Side-chain replacements in a nanobody against human CPPED1

The nanobody covers a patch of helices and loops on the human serine/threonine-protein phosphatase CPPED1, where nonpolar side chains lie among polar and charged groups. Every structure and binding outcome described here comes from computation, and none from experiment.

Target sequence: MSAAEAGGVFHRARGRTLAAFPAEKESEWKGPFYFILGADPQFGLIKAWSTGDCDNGGDEWEQEIRLTEQAVQAINKLNPKPKFFVLCGDLIHAMPGKPWRTEQTEDLKRVLRAVDRAIPLVLVSGNHDIGNTPTAETVEEFCRTWGDDYFSFWVGGVLFLVLNSQFYENPSKCPSLKQAQDQWLDEQLSIARQRHCQHAIVFQHIPLFLESIDEDDDYYFNLSKSTRKKLADKFIHAGVKVVFSGHYHRNAGGTYQNLDMVVSSAIGCQLGRDPHGLRVVVVTAEKIVHRYYSLDELSEKGIEDDLMDLIKKK

Starting nanobody sequence: QVQLQESGGGLVQPGGSLRLSCAASGFNFDHHWMSWVRQAPGEGREWVSTISQKGEYKYYADSVKGRFTIARDNVKNTLYLLMDSLKSDDTAVYYCARLVMGKTAADSWGQGTQVTVSS

Predicted structure:
Amino acid sequence: MSAAEAGGVFHRARGRTLAAFPAEKESEWKGPFYFILGADPQFGLIKAWSTGDCDNGGDEWEQEIRLTEQAVQAINKLNPKPKFFVLCGDLIHAMPGKPWRTEQTEDLKRVLRAVDRAIPLVLVSGNHDIGNTPTAETVEEFCRTWGDDYFSFWVGGVLFLVLNSQFYENPSKCPSLKQAQDQWLDEQLSIARQRHCQHAIVFQHIPLFLESIDEDDDYYFNLSKSTRKKLADKFIHAGVKVVFSGHYHRNAGGTYQNLDMVVSSAIGCQLGRDPHGLRVVVVTAEKIVHRYYSLDELSEKGIEDDLMDLIKKK
Amino acid sequence: QVQLQESGGGLVQPGGSLRLSCAASGFNFDHHWMSWVRQAPGEGREWVSTISQKGEYKYYADSVKGRFTIARDNVKNTLYLLMDSLKSDDTAVYYCARLVMGKTAADSWGQGTQVTVSS
Repeated sequence: MSAAEAGGVFHRARGRTLAAFPAEKESEWKGPFYFILGADPQFGLIKAWSTGDCDNGGDEWEQEIRLTEQAVQAINKLNPKPKFFVLCGDLIHAMPGKPWRTEQTEDLKRVLRAVDRAIPLVLVSGNHDIGNTPTAETVEEFCRTWGDDYFSFWVGGVLFLVLNSQFYENPSKCPSLKQAQDQWLDEQLSIARQRHCQHAIVFQHIPLFLESIDEDDDYYFNLSKSTRKKLADKFIHAGVKVVFSGHYHRNAGGTYQNLDMVVSSAIGCQLGRDPHGLRVVVVTAEKIVHRYYSLDELSEKGIEDDLMDLIKKK
Repeated sequence: QVQLQESGGGLVQPGGSLRLSCAASGFNFDHHWMSWVRQAPGEGREWVSTISQKGEYKYYADSVKGRFTIARDNVKNTLYLLMDSLKSDDTAVYYCARLVMGKTAADSWGQGTQVTVSS
């Protein structure tokens, strides 16, 4: 079974690491480089949203298939190739136990098989992938299907952390799993401080905040004020510079001290004015520069010259 | 404040046509999905049709598919419902609604416009 088949996607994050980027080969700065971030393909949401029944599976997802195929085609055309493609949660719409979940999953696996074999996939869990109130069973199902729900990896001296942010939203049916992630996260953040990595970057589905660390709790689109402040302070202390998230289906974000919260809009259903799109994220020795592109824009024109100059600069 | 004002209802014979309008103000109209919902006497609200921000996606309840057309004009901030081949079962108050995340029911409604199809 080739790594480019569905098995390759499912075998990449195991043992809290990503085999596509062995740590011994990625421990030193090798930038500049870039990666592509997408969020919320969420097969099924467009139909469910249109009928006002978002708590069930959604019985049509042809539009999300077309949009995600367009995203994959746009990514495959990029030259030089991105280091990886990260999907920042809500891979499908149907939550555990809901109708259409299996069919949505198989269609997304089929679409993702078309990603260029040279571009590793990084999959982040969202609330629709593991449930709003995850259990050991729903987490295990995700891990069997897509790989680990939290893990870390290195690319060119940069530490990337992938978090299961649903443990910070509602751990009530899986407190021991949240505790395990908390312990693991503290260890990873300690490593980030000790090694003086070039940058440290977090991917999690649920944003810490949408505009400001002090904003009101939304009770769905952001983490609670106490939780987000505790996480943000831990990230800042460890030198994490940016958190990338989806979930909001709109571009958003802000800065708290020296931490940027970047919320990226959806490949799938849009809840605001943003076009269906992807975020190009360029990592240089000094900074992380990112820009959201519509799928049409990226497919037709590629990456703009100012970002491409950063990618190619020596 | 969000304001939605429906108009264009009236009395019509079976097989007739009506065009409903909804004037929207107080929010960025082209940022939001919009719906038509109706309520017949003594019944709950029934979803009729939904349109995306730029009109790329249009959806219809089975009961109206092929007879009703949803449209929007983002320059005039106006939502439309063209109703053809009207039946007595279409008699209801029609509301335009802005979709709000996380709920099936909109929290912004107009006063509605009465459509009566009488034989």

Residues are numbered sequentially along each chain, without an antibody numbering scheme. Each variant is made from, and compared with, the baseline, meaning the best design so far.

1. Q: What does W33V in CDR1 do to the starting design? A: Predicted affinity decreases sharply. Binder Trp33 lies against target Trp49, Ser50 and Cys269 and hydrogen-bonds to the backbone of target Gln270. With valine, the nanobody cannot be placed reliably, plausibly because this small side chain offers neither the indole's broad face nor its hydrogen-bond donor. Trp33 stays.

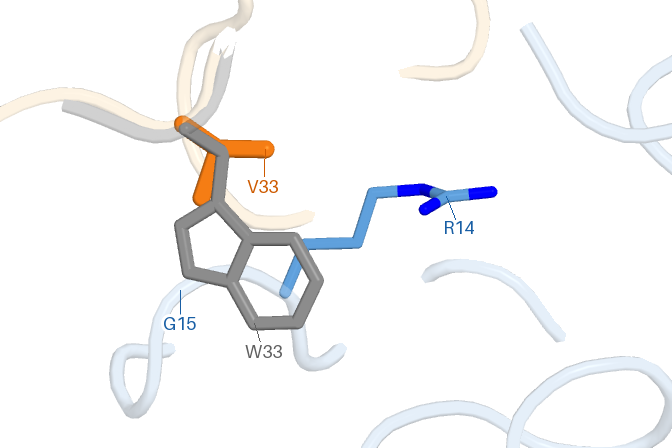
W33V is shown with target Arg14 and Gly15, the old binder overlaid on the new pose, with the old side chain gray, the new one orange and target residues blue. In every panel, a dashed line is a polar contact in that particular model; the text goes by what most predictions agree on, which may be fewer bonds.

2. Q: How does T104H in CDR3 compare? A: Predicted binding is essentially unchanged. Binder Thr104 has no lasting contact, whereas histidine reaches target Cys54. Elsewhere, binder His31 gains a hydrogen bond to target Arg273, while the binder's framework Trp47 loses its hydrogen bond and packing with target Ser50. These changes may cancel out, and the baseline stands.

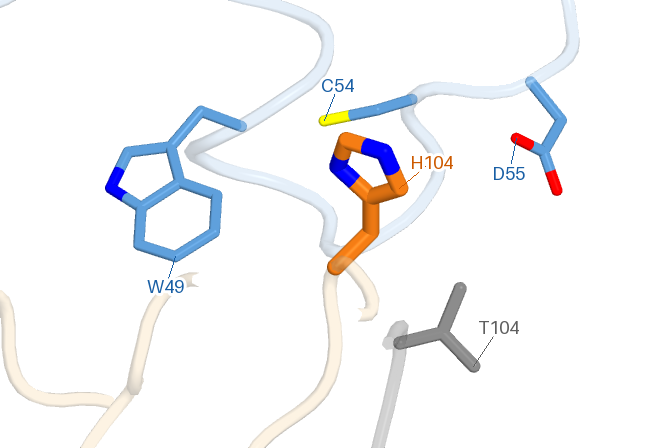
T104H is shown in overlay with target Trp49, Cys54 and Asp55.

3. Q: What follows from M101W in CDR3? A: Predicted affinity increases greatly. Binder Met101 touches target Trp49, Phe221 and Leu271. Tryptophan keeps those partners and adds target Leu45, Cys54 and Tyr220, so its large, flat ring system probably fills this hydrophobic, aromatic patch more completely than a slender methionine can. This variant becomes the baseline.

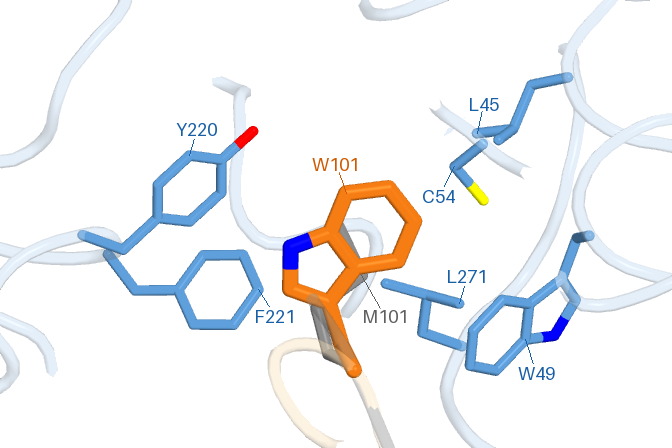
M101W is shown with target Leu45, Trp49, Cys54, Tyr220, Phe221 and Leu271.

4. Q: How does W33Q in CDR1 fare? A: It comes out far behind in the prediction and is dropped. The tryptophan's contacts around target Trp49 and Gln270 give way to a complex with no dependable arrangement. Glutamine can donate a hydrogen bond and valine is nonpolar, yet neither suffices, which suggests that the size and shape of the indole matter.

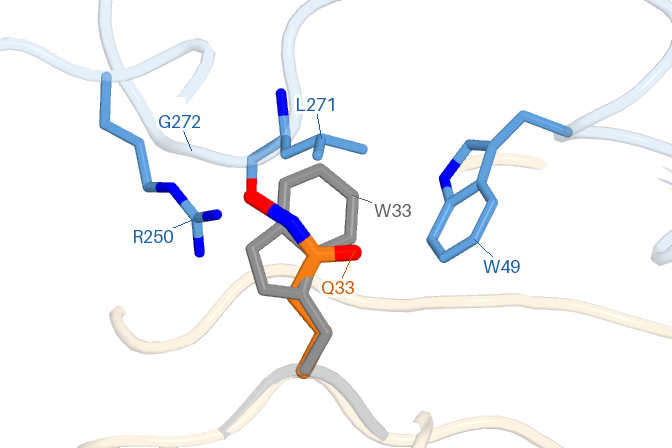
W33Q is shown in overlay with target Trp49, Arg250, Leu271 and Gly272.

5. Q: What is the effect of Y59W in CDR2? A: Predicted binding is reduced. Binder Tyr59 rests on the helical target residues Ile46, Lys47 and Ser50, and tryptophan gives up Lys47. Binder Trp47 also loses its hold on target Ser50. Gains between binder His31, Trp33 and Gln53 and target Arg273, Ile46 and Gln270, respectively, do not compensate. The bulkier ring may shift how the nanobody sits on the helix, and Tyr59 is retained.

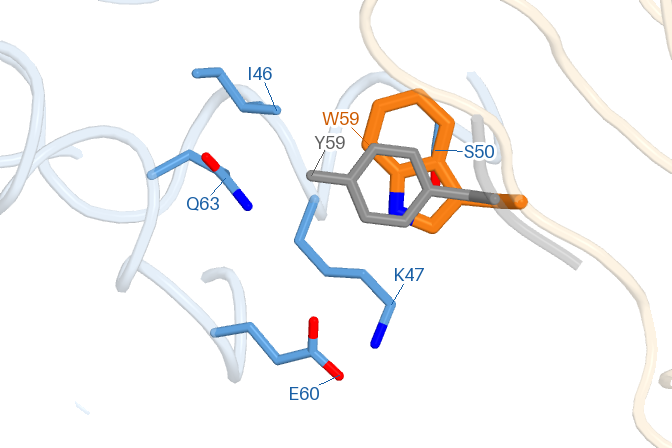
Y59W is shown with target Ile46, Lys47, Ser50, Glu60 and Gln63.

6. Q: What happens with T50L in CDR2? A: The variant is predicted to bind much worse and is set aside. Binder Thr50 touches target Ser50 and hydrogen-bonds to its backbone, while the leucine variant has no trustworthy placement. Leucine is larger and lacks a hydroxyl, so crowding, loss of the bond or both could be responsible.

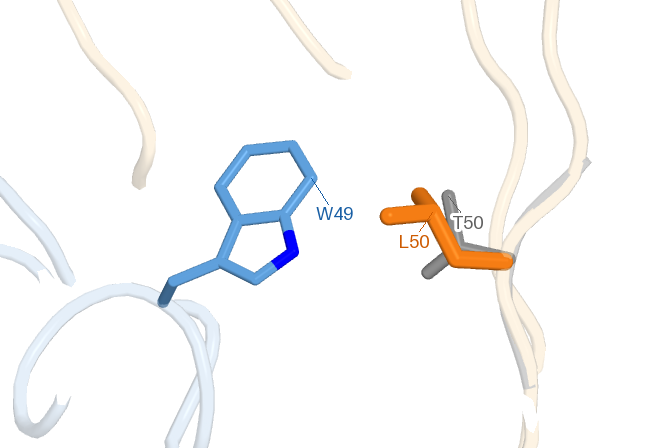
T50L is shown in overlay with target Trp49.

7. Q: What happens with T50S at the same position? A: The variant is predicted to bind better and becomes the baseline. The new serine preserves both the packing and the backbone hydrogen bond with target Ser50, and binder Trp33 now reaches target Ile46. Shedding threonine's methyl group while keeping the hydroxyl may let the surfaces settle closer together.

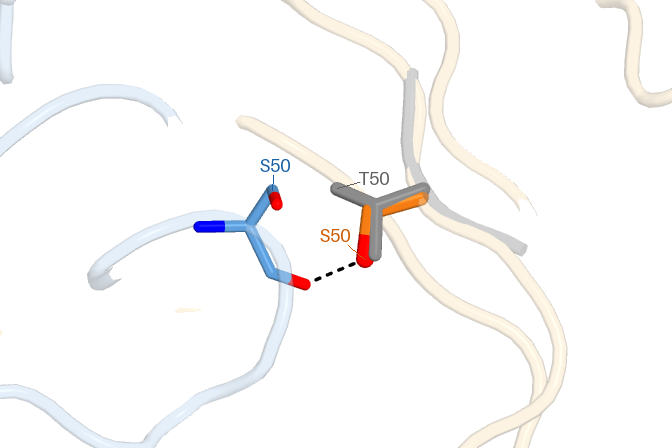
The binder replacement T50S is shown with target Ser50.

8. Q: How does W33V/A106M, in CDR1 and CDR3, compare? A: Predicted binding is greatly reduced, and neither replacement is kept. In the baseline, binder Trp33 meets target Ile46, Trp49 and Ser50, while binder Ala106 has no regular partner. The variant yields no reliable complex. W33V alone causes a similar loss in variant 1, making it the likely cause, and the effect of A106M cannot be separated.

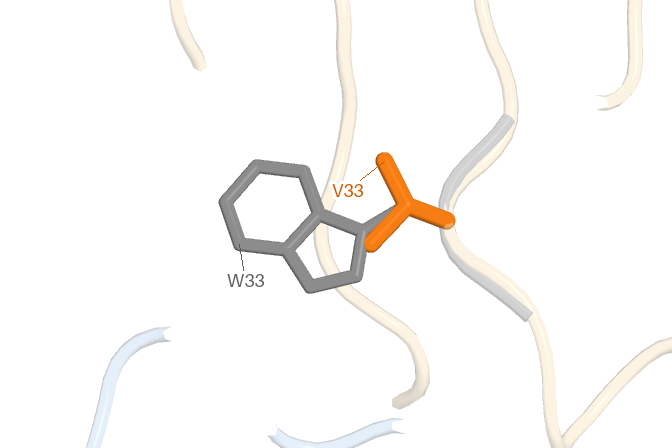
W33V is shown in overlay, with no target residue near enough to draw.

9. Q: What does A106K in CDR3 do? A: Predicted affinity stays about level. Neither alanine nor lysine makes a persistent contact with the target, so the long, charged side chain is presumably accommodated in solvent. The baseline keeps alanine.

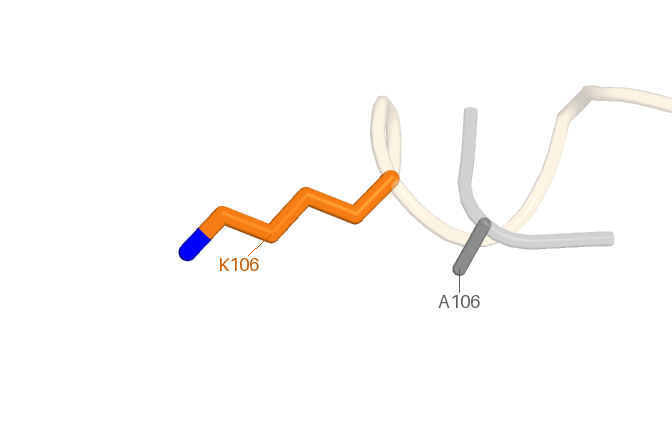
A106K is shown, with no target residue near enough to draw.

10. Q: What results from Y59N/W101M, in CDR2 and CDR3? A: Predicted affinity decreases, and the baseline stands. Binder Asn59 touches and hydrogen-bonds to target Ser50 but lacks tyrosine's contacts with target Ile46 and Lys47. Binder Met101 gives up target Leu45, Cys54 and Tyr220. Binder Gln53 and Tyr57 also lose packing against target Gly272 and His276, respectively. Binder Ala105 gains a contact with target Gly52, but binder Lys54 approaches the like-charged target Arg273. Variant 3 suggests that methionine contributes to the loss, while the share of Y59N is unknown.

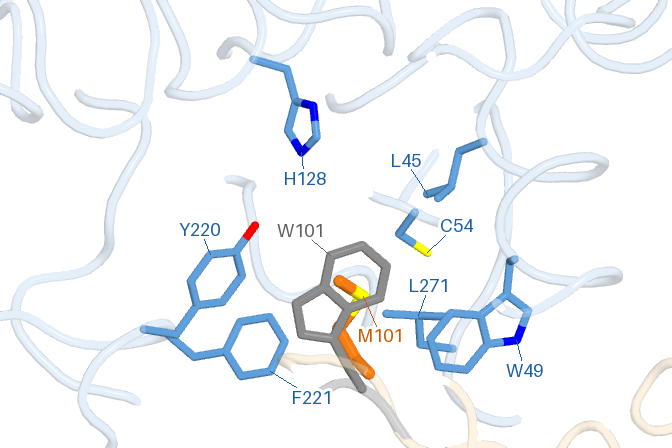
W101M is shown with target Leu45, Trp49, Cys54, His128, Tyr220, Phe221 and Leu271.

11. Q: How does H31W/A106Q, in CDR1 and CDR3, fare? A: It comes out ahead in the prediction, and both replacements enter the baseline. Binder His31 both touches and hydrogen-bonds to target Arg273, whereas tryptophan keeps only the packing. Binder Gln106, like alanine, has no stable contact. A broad indole can pair well with arginine's flat, positive end, but the contacts alone do not explain the gain, and neither replacement is tested by itself.

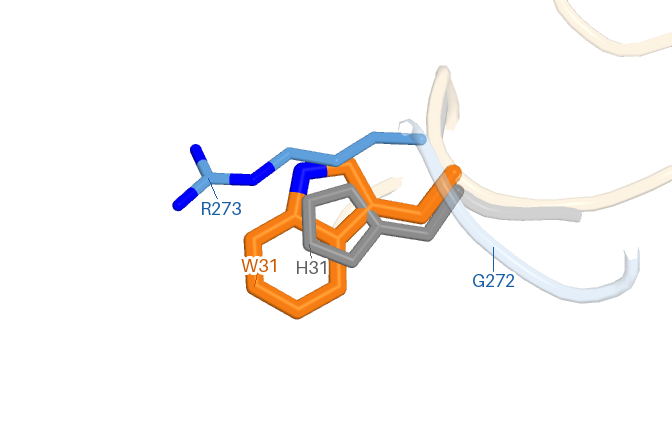
H31W is shown with target Gly272 and Arg273.

12. Q: What is the effect of W33Q/L99F, in CDR1 and CDR3? A: Predicted affinity decreases steeply, so the pair is discarded. Binder Trp33 and Leu99 both lean on target Trp49 in the baseline, and replacing them leaves the nanobody's position uncertain. W33Q could account for this, as in variant 4, so little can be inferred about phenylalanine.

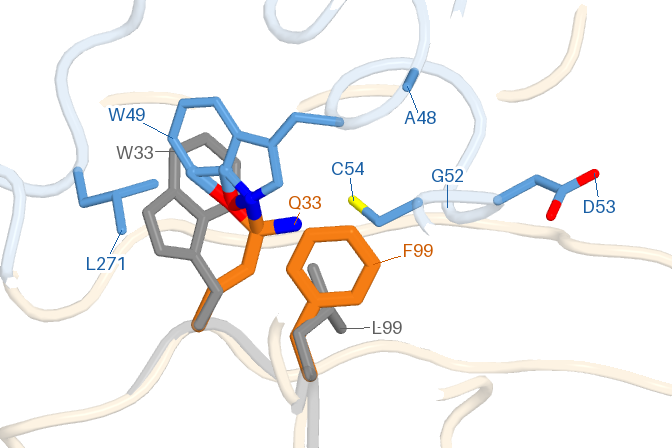
W33Q/L99F is shown in overlay with target Ala48, Trp49, Gly52, Asp53, Cys54 and Leu271.

13. Q: What follows from Q106N in CDR3? A: Predicted binding is about unchanged, and glutamine stays. Binder Gln106 has no consistent partner, and the shorter asparagine only grazes target Thr51. Binder Tyr57 loses a hydrogen bond to target Arg66 at no evident cost. Position 106 appears to lie at the fringe of the interface.

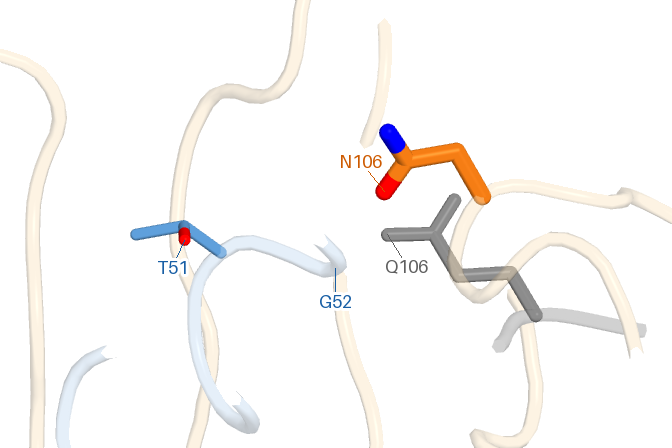
Q106N is shown with target Thr51 and Gly52.

14. Q: How does L99W/W101F in CDR3 compare? A: It is predicted to bind worse and is not carried forward. Binder Trp99 keeps leucine's contact with target Trp49 and adds a hydrogen bond to the backbone of target Ser50. Binder Phe101 retains target Trp49, Tyr220, Phe221 and Leu271 but misses Leu45 and Cys54, and the bond from binder Tyr57 to target Arg66 disappears. The smaller ring may underfill the patch, although the added bulk at binder position 99 could also contribute.

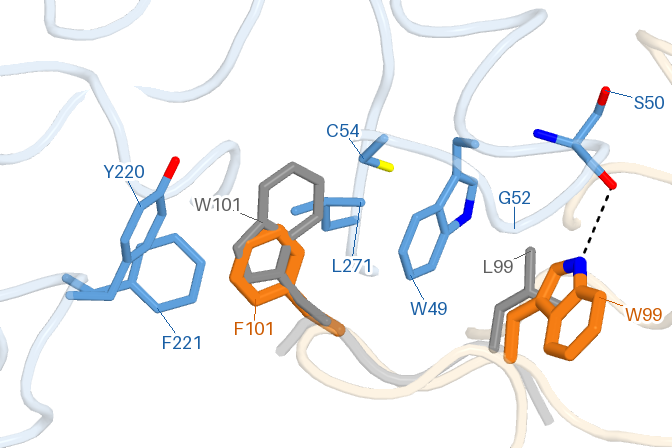
L99W/W101F is shown with target Trp49, Ser50, Gly52, Cys54, Tyr220, Phe221 and Leu271.

The best design overall is variant 11, which carries H31W/T50S/M101W/A106Q and is predicted to bind far better than the start, with a confidently modelled interface.

Final nanobody sequence: QVQLQESGGGLVQPGGSLRLSCAASGFNFDWHWMSWVRQAPGEGREWVSSISQKGEYKYYADSVKGRFTIARDNVKNTLYLLMDSLKSDDTAVYYCARLVWGKTAQDSWGQGTQVTVSS

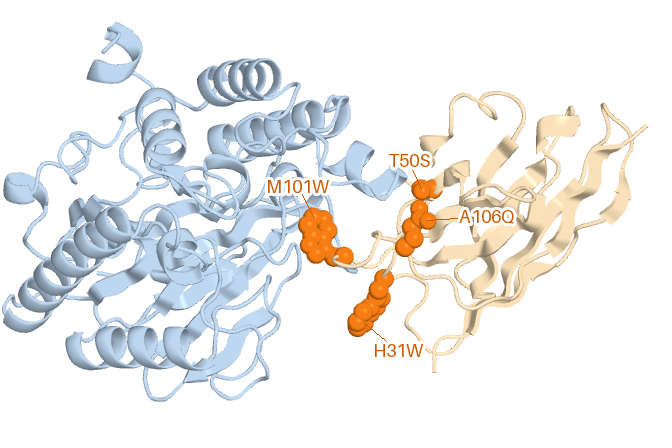
The whole final complex is shown with the target pale blue, the binder pale orange and the side chains that differ from the start as orange spheres.

The predictions favor large aromatic side chains around target Trp49. Binder Trp101 spans the hydrophobic patch that also includes target Leu45, Cys54, Tyr220, Phe221 and Leu271, while binder Trp33 links the helix bearing Trp49 to the backbone of target Gln270. At binder position 50 they favor a small side chain with a hydroxyl, serine ahead of threonine, and at position 59 tyrosine over tryptophan. Binder Trp31 against target Arg273 is supported only together with A106Q, although position 106 otherwise seems tolerant.

Around this core, binder Trp47 and Gln53 hydrogen-bond to the target backbone, binder Tyr57 engages target Gln63, Arg66 and His276, and binder Leu99 touches target Trp49, though none is varied alone. The predictions argue against valine or glutamine at binder position 33, leucine at 50 and a return to methionine at 101.